The target was the flagellar export chaperone FliS from Oscillospiraceae.

Target sequence: MNPYQKYMQQSVTTMTPGQLLIALYDKAITEINKAIIFIEEKDIPRAHNSIMRVSDIVDALDAHLKVKYEISDNLAALYQYFRERLVQANVKKDPEILKEILPMITDLRDAFFEANKLVK

Starting nanobody, numbered sequentially along the chain: EVQLVESGGGLVQAGGSLRLSCAASGSIAGIIMMGWYRQAPGKQRVVVASILSGGSTPYSNSVKGRFTISRDNAKNTVYLQMNSLKPEDTAVYYCWLLSALNTDYWGQGTQVTVSS

Here is the predicted structure of the unmutated complex.
Amino acid sequence: MNPYQKYMQQSVTTMTPGQLLIALYDKAITEINKAIIFIEEKDIPRAHNSIMRVSDIVDALDAHLKVKYEISDNLAALYQYFRERLVQANVKKDPEILKEILPMITDLRDAFFEANKLVK
Amino acid sequence: EVQLVESGGGLVQAGGSLRLSCAASGSIAGIIMMGWYRQAPGKQRVVVASILSGGSTPYSNSVKGRFTISRDNAKNTVYLQMNSLKPEDTAVYYCWLLSALNTDYWGQGTQVTVSS
Repeated sequence: MNPYQKYMQQSVTTMTPGQLLIALYDKAITEINKAIIFIEEKDIPRAHNSIMRVSDIVDALDAHLKVKYEISDNLAALYQYFRERLVQANVKKDPEILKEILPMITDLRDAFFEANKLVK
Repeated sequence: EVQLVESGGGLVQAGGSLRLSCAASGSIAGIIMMGWYRQAPGKQRVVVASILSGGSTPYSNSVKGRFTISRDNAKNTVYLQMNSLKPEDTAVYYCWLLSALNTDYWGQGTQVTVSS
């Protein structure tokens, strides 16, 4: 169990599912931006670590999906797309791949943030 | 209740183009994403393309560069422009919508047949 899956498991009594989801997306956005900076500075170990943290966050989001949703193939496929792109970004140290997925993760975060306002 | 109606399928020769439409109607609360799946004969459904509410458009590798997904928010309609069609693209294409209530909706499907 990665630390973000453990965070979700431990936080269920103090945060709503929507709050946990937003917290994970926000952390992923932060780590992507850090990874872009570290790549540009040629700090390969720190770039690697930040990209791996994003991958761990995606795994936690996907694990949460499998527990809560019976049919959400499109969202699961999107998380699989992120995993594949993160692997390539890390292998190539290519910040353009990270810049490609950053708006996608941001869009998901914003969509769920607005959705949480519609749910009492 | 949400209903999805697909249209635009048909028979086309390899190299040709088709445009699929999917109109969403009913009580739509907070669309997270819409998209298209396809199911070839004897195969499982696989994702083709998605459009997120913020406008991002992830594609499967098999269609990237040939297919374009777009949305008309005023009409709650998503489109799939399919260019450079191949026999491997032959499938039933299903429109899909994820709502804010984490409810998936599926269309009835539209047949696309690409002849060699």

All structures and binding effects described here were inferred by computation, not observed in experiments.

Step 1 changed the binder's methionine 33 to isoleucine, serine 53 to arginine and alanine 100 to leucine. Predicted affinity was lower than for the starting nanobody, which remained the current lead. Met33 had rested against the target's Asn74, Leu75 and Leu78, and Ala100 against its Ala115, while Ser53 had only grazed its Ala111. The variant could not be placed reliably on FliS, so the cause was unclear.

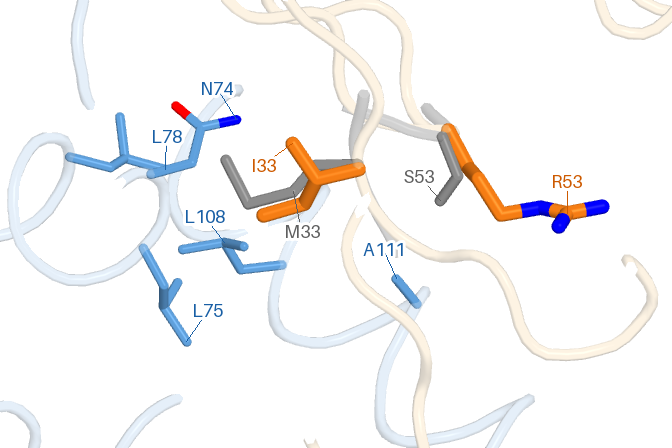
Methionine 33 to isoleucine and serine 53 to arginine, overlaid on the earlier pose, with old side chains gray, new ones orange and target Asn74, Leu75, Leu78 and Ala111 blue. Throughout, dashed lines are the polar contacts of just the one model drawn; some don't hold up in repeat predictions, and the text doesn't count them.

Step 2 changed serine 53 to arginine, proline 58 to alanine and asparagine 102 to leucine, and was expected to reduce affinity. Pro58 had contacted target Leu78, Tyr81 and Met104, and Asn102 had met target Tyr69. With no dependable model of the new complex, the fate of these contacts was unknown.

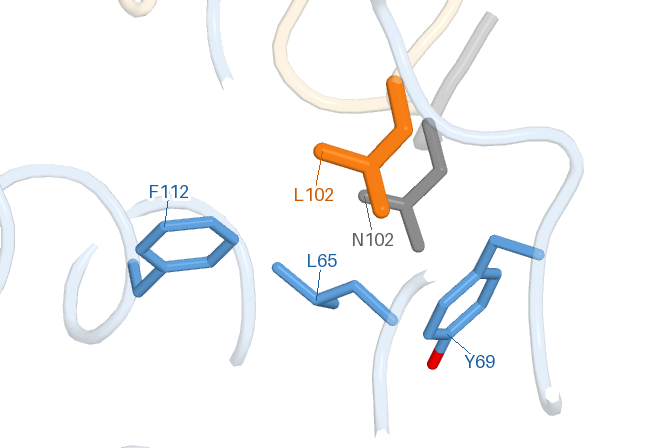
Asparagine 102 to leucine, with target Leu65, Tyr69 and Phe112.

In step 3, serine 53 to tyrosine, glycine 55 to leucine and serine 56 to threonine were together predicted to be harmful. Ser56 had hydrogen-bonded to target Asp107 through both backbone and side chain, with Gly55 close by. Three larger residues may have crowded this part of the binder's CDR2 loop, although their placement was uncertain.

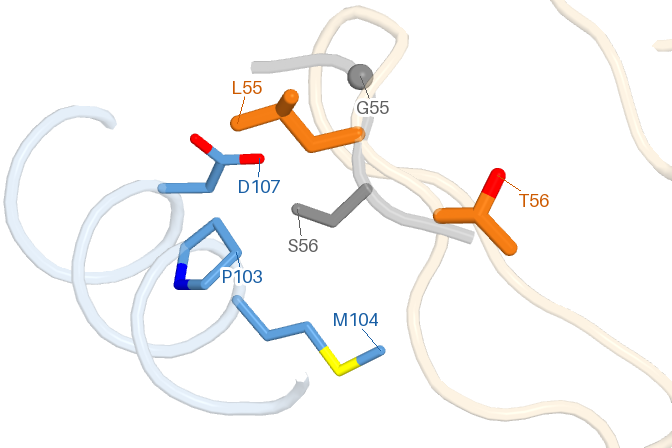
Serine 56 to threonine and glycine 55 to leucine, overlaid on the earlier pose beside target Pro103, Met104 and Asp107.

Step 4 combined alanine 29 to glutamate, glycine 30 to arginine and isoleucine 32 to leucine. Predicted affinity was lower. Ile32 had lain against target Ala111 and Phe112, and the other two residues had brushed target Leu118. No clear binding mode emerged, but new charges beside this nonpolar patch were one possible cause.

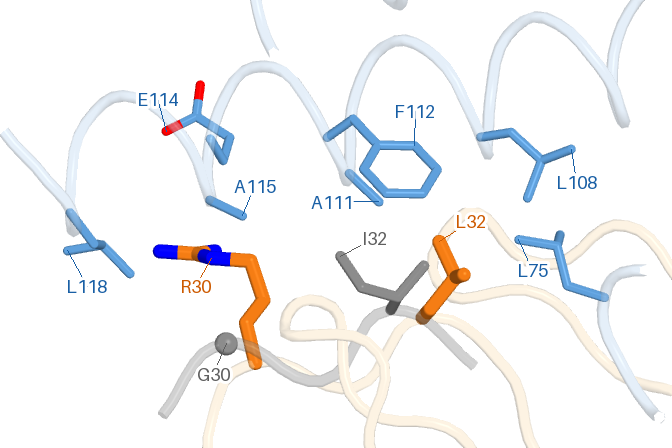
Isoleucine 32 to leucine and glycine 30 to arginine, with target Ala111, Phe112 and Leu118.

Step 5, alanine 29 to threonine with serine 56 to asparagine and aspartate 104 to glycine, was expected to reduce affinity. The binder's Asp104 had hydrogen-bonded to the backbone of target Ser72. Glycine has no side chain to make that bond, a plausible cost that the uncertain model could not confirm.

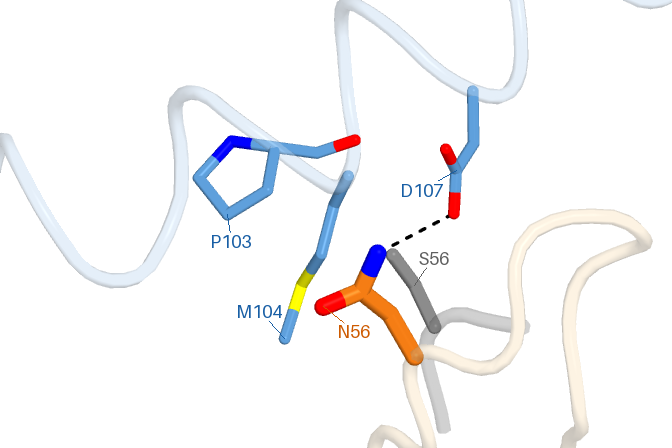
Serine 56 to asparagine, with target Pro103, Met104 and Asp107.

Step 6 changed isoleucine 32 to leucine, methionine 33 to alanine and glycine 55 to lysine, and was predicted to be harmful. Alanine would probably cover less of target Leu75 and Leu78 than methionine had, though there was no trustworthy structure to show it.

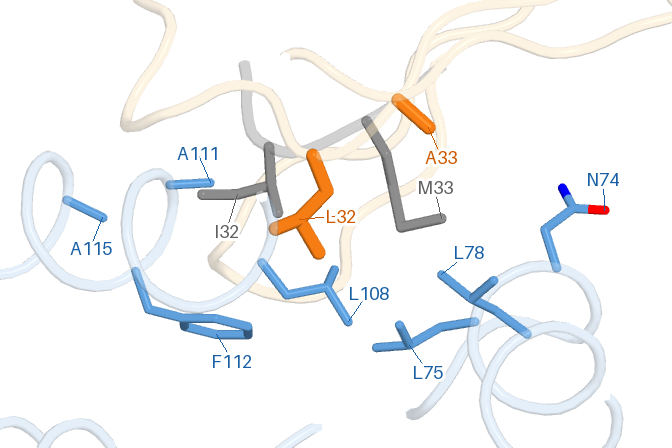
Isoleucine 32 to leucine and methionine 33 to alanine, with target Leu75, Leu78, Ala111 and Phe112.

Step 7 changed leucine 52 to isoleucine, glycine 54 to serine and glycine 55 to proline. Predicted affinity was lower, leaving the starting nanobody as the current lead. Leu52 had nestled among target Leu78, Met104, Asp107 and Leu108. The variant's position was unresolved, but a differently branched side chain might have fitted less well, or losing two flexible glycines might have distorted the loop.

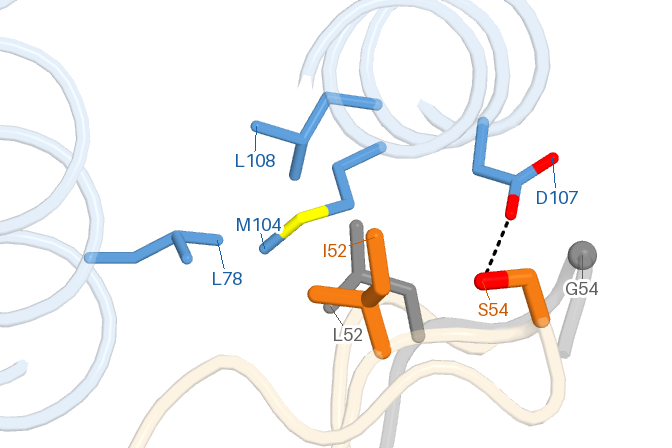
Leucine 52 to isoleucine and glycine 54 to serine, with target Leu78, Met104, Asp107 and Leu108.

Step 8 changed serine 56 to tyrosine, proline 58 to alanine and tryptophan 96 to threonine. Predicted affinity was much higher, and the variant became the current lead. Tyr56 gave up serine's hydrogen bonds to target Asp107 and instead lay across the target's Pro103, Met104 and Asp107. That aspartate found new hydrogen-bond partners in binder Ser53 and Gly54. Thr96 added a hydrogen bond to target Asn74, which tryptophan had merely rested against. Ala58 retained only target Tyr81, and packing was lost between binder Tyr37 and target Asn74 and between binder Ala100 and target Ala115. Broader coverage by the Tyr56 ring and the new hydrogen bonds may have outweighed these losses, but no single substitution could be credited.

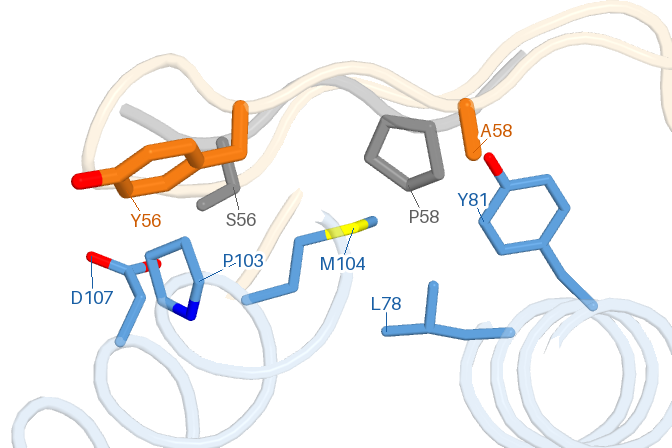
Serine 56 to tyrosine and proline 58 to alanine, with target Leu78, Tyr81, Pro103, Met104 and Asp107.

In step 9, tyrosine 56 to serine, alanine 100 to proline and asparagine 102 to leucine were predicted to be harmless but no improvement, so the current lead stayed. Ser56 recovered its bonds to target Asp107 and reached the backbone of target Pro103, while binder Ser53 and Gly54 lost their bonds. In the CDR3 loop, Pro100 met target Ala115, Leu101 met target Val119, and Leu102 met target Tyr69 and Phe112. Gains in one loop may have offset losses in the other.

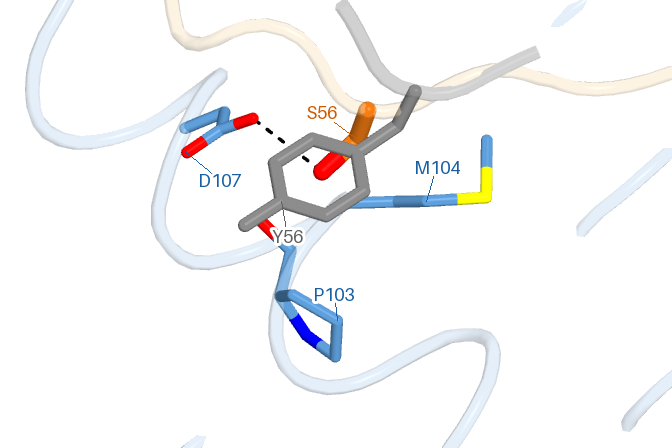
Tyrosine 56 to serine, with target Pro103, Met104 and Asp107.

Step 10 combined serine 53 to alanine, tyrosine 56 to phenylalanine and asparagine 102 to glutamate, and was expected to reduce affinity greatly. It removed two hydroxyl groups, including the one Ser53 had offered target Asp107, and introduced a charge at a position facing target Tyr69, Leu75 and Phe112. Either could have been costly, but the complex was too uncertain to tell.

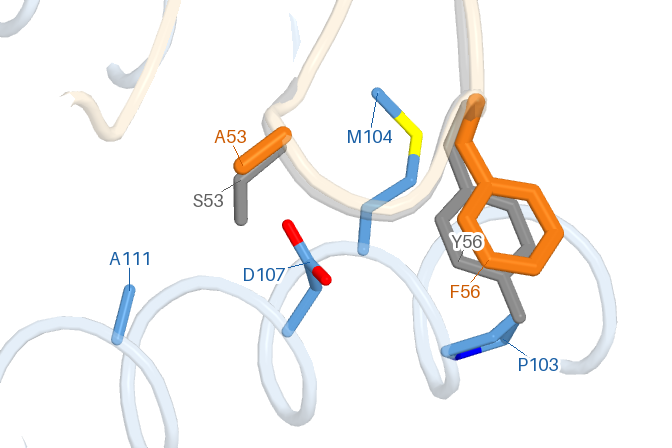
Tyrosine 56 to phenylalanine and serine 53 to alanine, overlaid on the earlier pose beside target Pro103, Met104, Asp107 and Ala111.

Step 11 changed threonine 96 to valine, leucine 98 to isoleucine and leucine 101 to isoleucine. Predicted affinity was much lower. Valine resembles threonine in shape but cannot make its hydrogen bond to target Asn74, and isoleucine shifted the side-chain branch where Leu98 had fitted against target Asn74 and Leu75. These seemingly conservative substitutions may have disturbed a close fit, although no reliable arrangement was found.

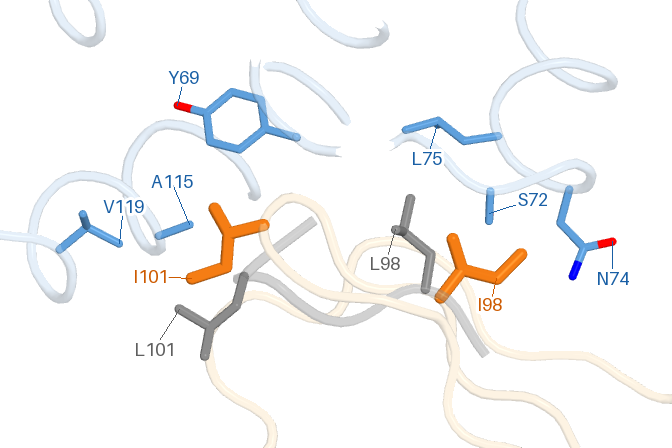
Leucine 98 to isoleucine and leucine 101 to isoleucine, with target Asn74, Leu75 and Val119.

Step 12 changed methionine 33 to isoleucine, alanine 100 to leucine and asparagine 102 to leucine. The set was expected to enhance affinity and was carried into the current lead. Ile33 kept the contacts with target Asn74 and Leu78 and added Leu75. Where their predecessors had made only glancing contact, Leu100 settled against target Ala115 and Leu118, and Leu102 against target Tyr69 and Phe112. Binder Ile32 lost touch with Phe112, but overall the substitutions probably shielded more nonpolar surface from water.

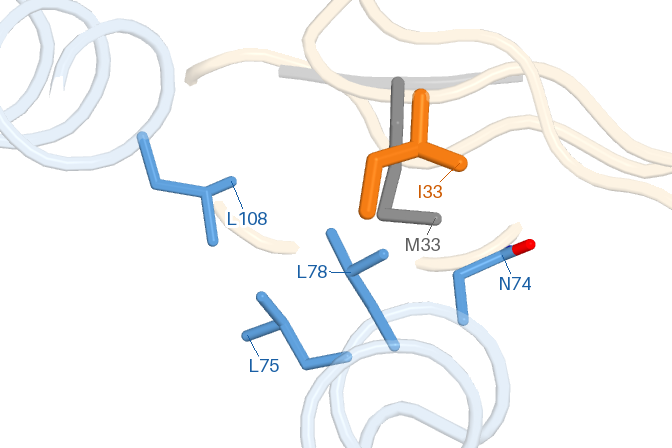
Methionine 33 to isoleucine, with target Asn74, Leu75, Leu78 and Leu108.

In step 13, serine 53 to arginine, threonine 96 to serine and serine 99 to glycine were predicted to be helpful, and the variant became the current lead. Arg53 bonded to target Asp107 through its backbone, where serine had used its side chain. Ser96 preserved the bond to target Asn74, and position 99 had no stable contact before or after. Elsewhere, binder Ile33 reached target Leu108, and binder Tyr37 gained hydrogen bonds to target Asn74 while losing its packing against Asp73. The benefit may therefore have come from a resettling of the interface. The current lead now held all three substitutions rejected in step 1, suggesting that their effect depended on the surrounding sequence.

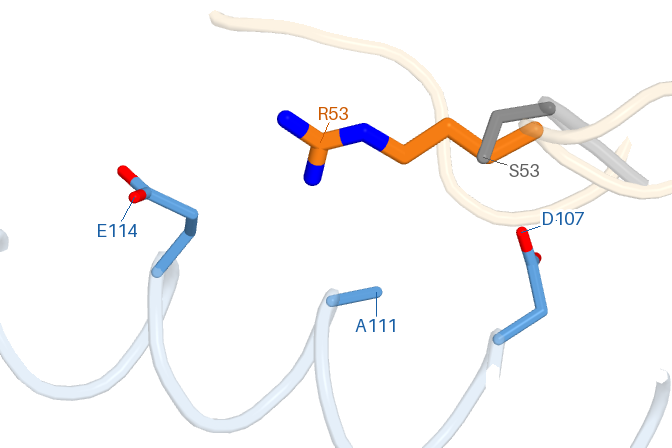
Serine 53 to arginine, with target Asp107, Ala111 and Glu114.

Step 14 changed isoleucine 31 to alanine, tyrosine 56 to serine and alanine 58 to tyrosine. Predicted affinity was lower. Position 31 made no lasting contact in either form. Tyr58 spread over target Leu78, Tyr81 and Met104 and bonded to the Leu78 backbone. Ser56 bonded to target Asp107 but lost target Pro103, and the backbones of binder Arg53 and Gly54 released Asp107, much as in step 9. The added contacts at position 58 apparently did not compensate.

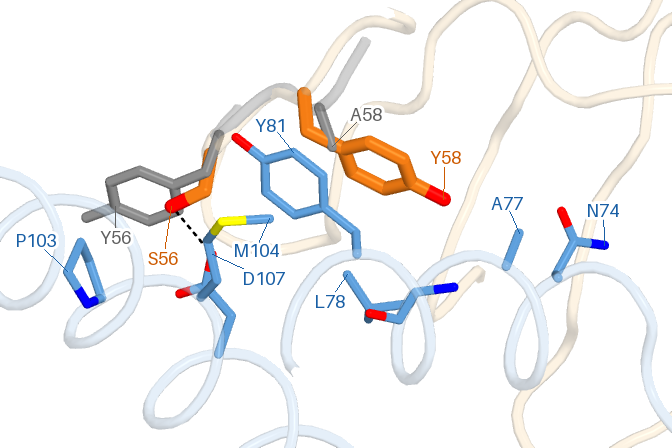
Tyrosine 56 to serine and alanine 58 to tyrosine, with target Leu78, Tyr81, Pro103, Met104 and Asp107.

Step 15, isoleucine 33 to aspartate with arginine 53 to tyrosine and leucine 98 to asparagine, was predicted to be very harmful. Ile33 had contacted target Leu75, Leu78 and Leu108, with binder Leu98 also covering Leu75. The variant had no well-defined placement, but burying charged or polar groups against leucines is generally costly, because they shed water without gaining a bonding partner.

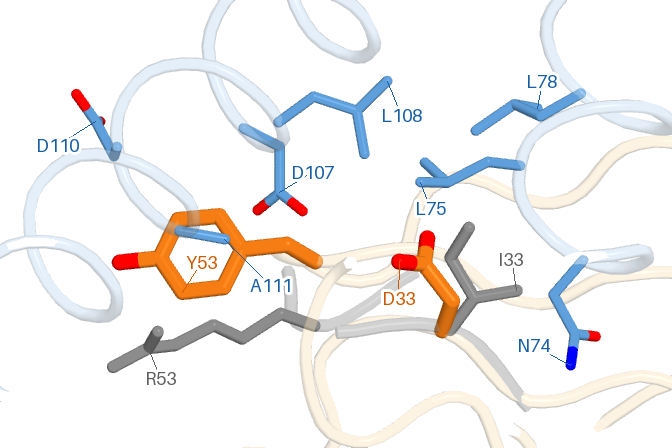
Isoleucine 33 to aspartate and arginine 53 to tyrosine, overlaid on the earlier pose beside target Leu75, Leu78, Asp107 and Leu108.

Step 16 changed tyrosine 56 to leucine, threonine 57 to tryptophan and tyrosine 59 to tryptophan, and was expected to reduce affinity. Leu56 kept target Pro103 and Met104 but no longer reached Asp107, and both tryptophans merely skimmed the surface around target Tyr81. Binder Arg53 gained a salt bridge to target Glu114 while losing its backbone bond to Asp107. Reduced contact with that aspartate may have mattered more than the new charge pair.

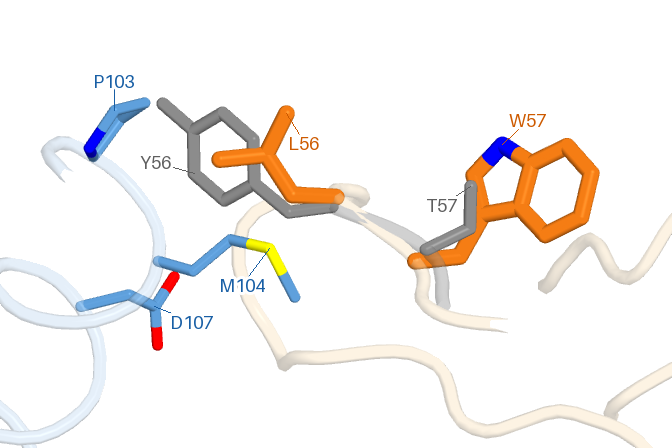
Tyrosine 56 to leucine and threonine 57 to tryptophan, with target Pro103, Met104 and Asp107.

Step 17 changed leucine 100 to proline, threonine 103 to isoleucine and aspartate 104 to asparagine. Predicted affinity was much lower. Binder Asp104 had hydrogen-bonded to target Ser72 and Asn74 and to the backbone of Asp73 and Asn74, whereas Asn104 held only Ser72. Removing a negative charge beside target Asp73 apparently did not repay that loss. Pro100 lost target Ala115, positions 100 and 101 both stopped packing against target Leu118, and position 103 lost a faint contact with target Glu70. Proline had been tolerated in step 9, but there it replaced an alanine with little contact to lose.

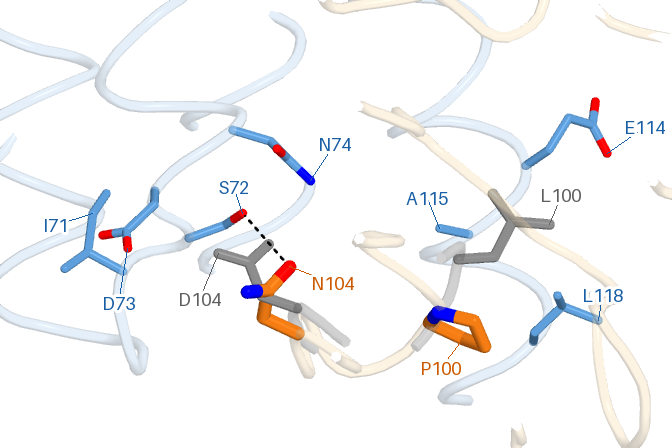
Aspartate 104 to asparagine and leucine 100 to proline, with target Ser72, Asp73, Asn74, Ala115 and Leu118.

Step 18 combined leucine 97 to serine, leucine 100 to proline and aspartate 104 to tyrosine, and was expected to reduce affinity sharply. Leu97 had hardly touched target Asn74, but the other substitutions removed the leucine covering target Ala115 and Leu118 and the carboxylate bonded around target Ser72 and Asn74. Those losses were plausible causes, though the new complex could not be modelled with confidence.

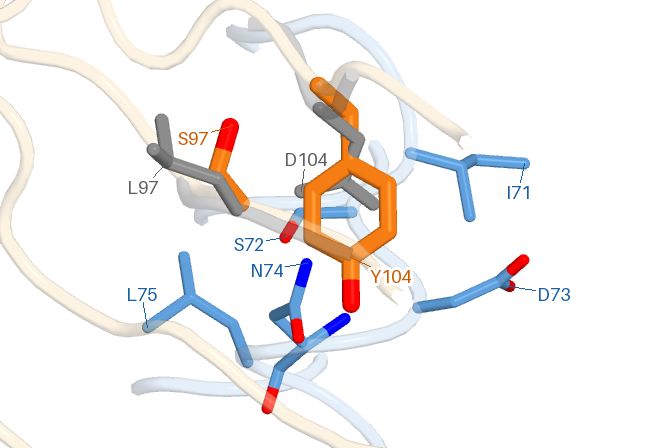
Aspartate 104 to tyrosine and leucine 97 to serine, overlaid on the earlier pose beside target Ser72, Asp73 and Asn74.

The best design overall came from step 13 and accumulated the substitutions of steps 8, 12 and 13. It differed from the start at Ile33, Arg53, Tyr56, Ala58, Ser96, Gly99, Leu100 and Leu102. Its predicted affinity was much higher, and its interface was modelled with confidence.

Final sequence: EVQLVESGGGLVQAGGSLRLSCAASGSIAGIIIMGWYRQAPGKQRVVVASILRGGYTAYSNSVKGRFTISRDNAKNTVYLQMNSLKPEDTAVYYCSLLGLLLTDYWGQGTQVTVSS

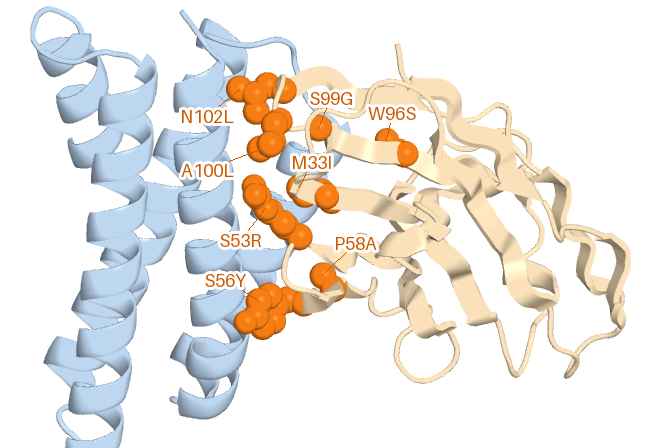
The whole final complex, with the target pale blue, the binder pale orange and side chains that differ from the start as orange spheres.

Taken together, the predictions favored a binder that covered the nonpolar faces of the FliS helices with aliphatic side chains. Binder Ile33, Leu52 and Leu98 shared the patch formed by target Leu75, Leu78, Met104 and Leu108. Binder Ile32 and the leucines at 100 to 102 extended the coverage over target Tyr69, Ala111, Phe112, Ala115 and Leu118.

They also favored hydrogen bonds at two polar sites. Target Ser72, Asp73 and Asn74 were best served by the binder's Asp104, a small hydroxyl-bearing residue at 96 and framework Tyr37, with binder Arg45 forming a salt bridge to Asp73. Target Asp107 was best served by the binder's backbone at 53 and 54, alongside a tyrosine at 56 that also covered target Pro103 and Met104.

The predictions disfavored combinations that put charges at binder positions 33 or 102, altered Leu52 or Leu98, replaced the glycines at 54 and 55, swapped the hydroxyl at 96 for a methyl group, or gave up Asp104. Sets adding bulky aromatics at 57 to 59 also lowered predicted affinity. Because substitutions always came in groups, each of these preferences remained an inference about a residue in its context.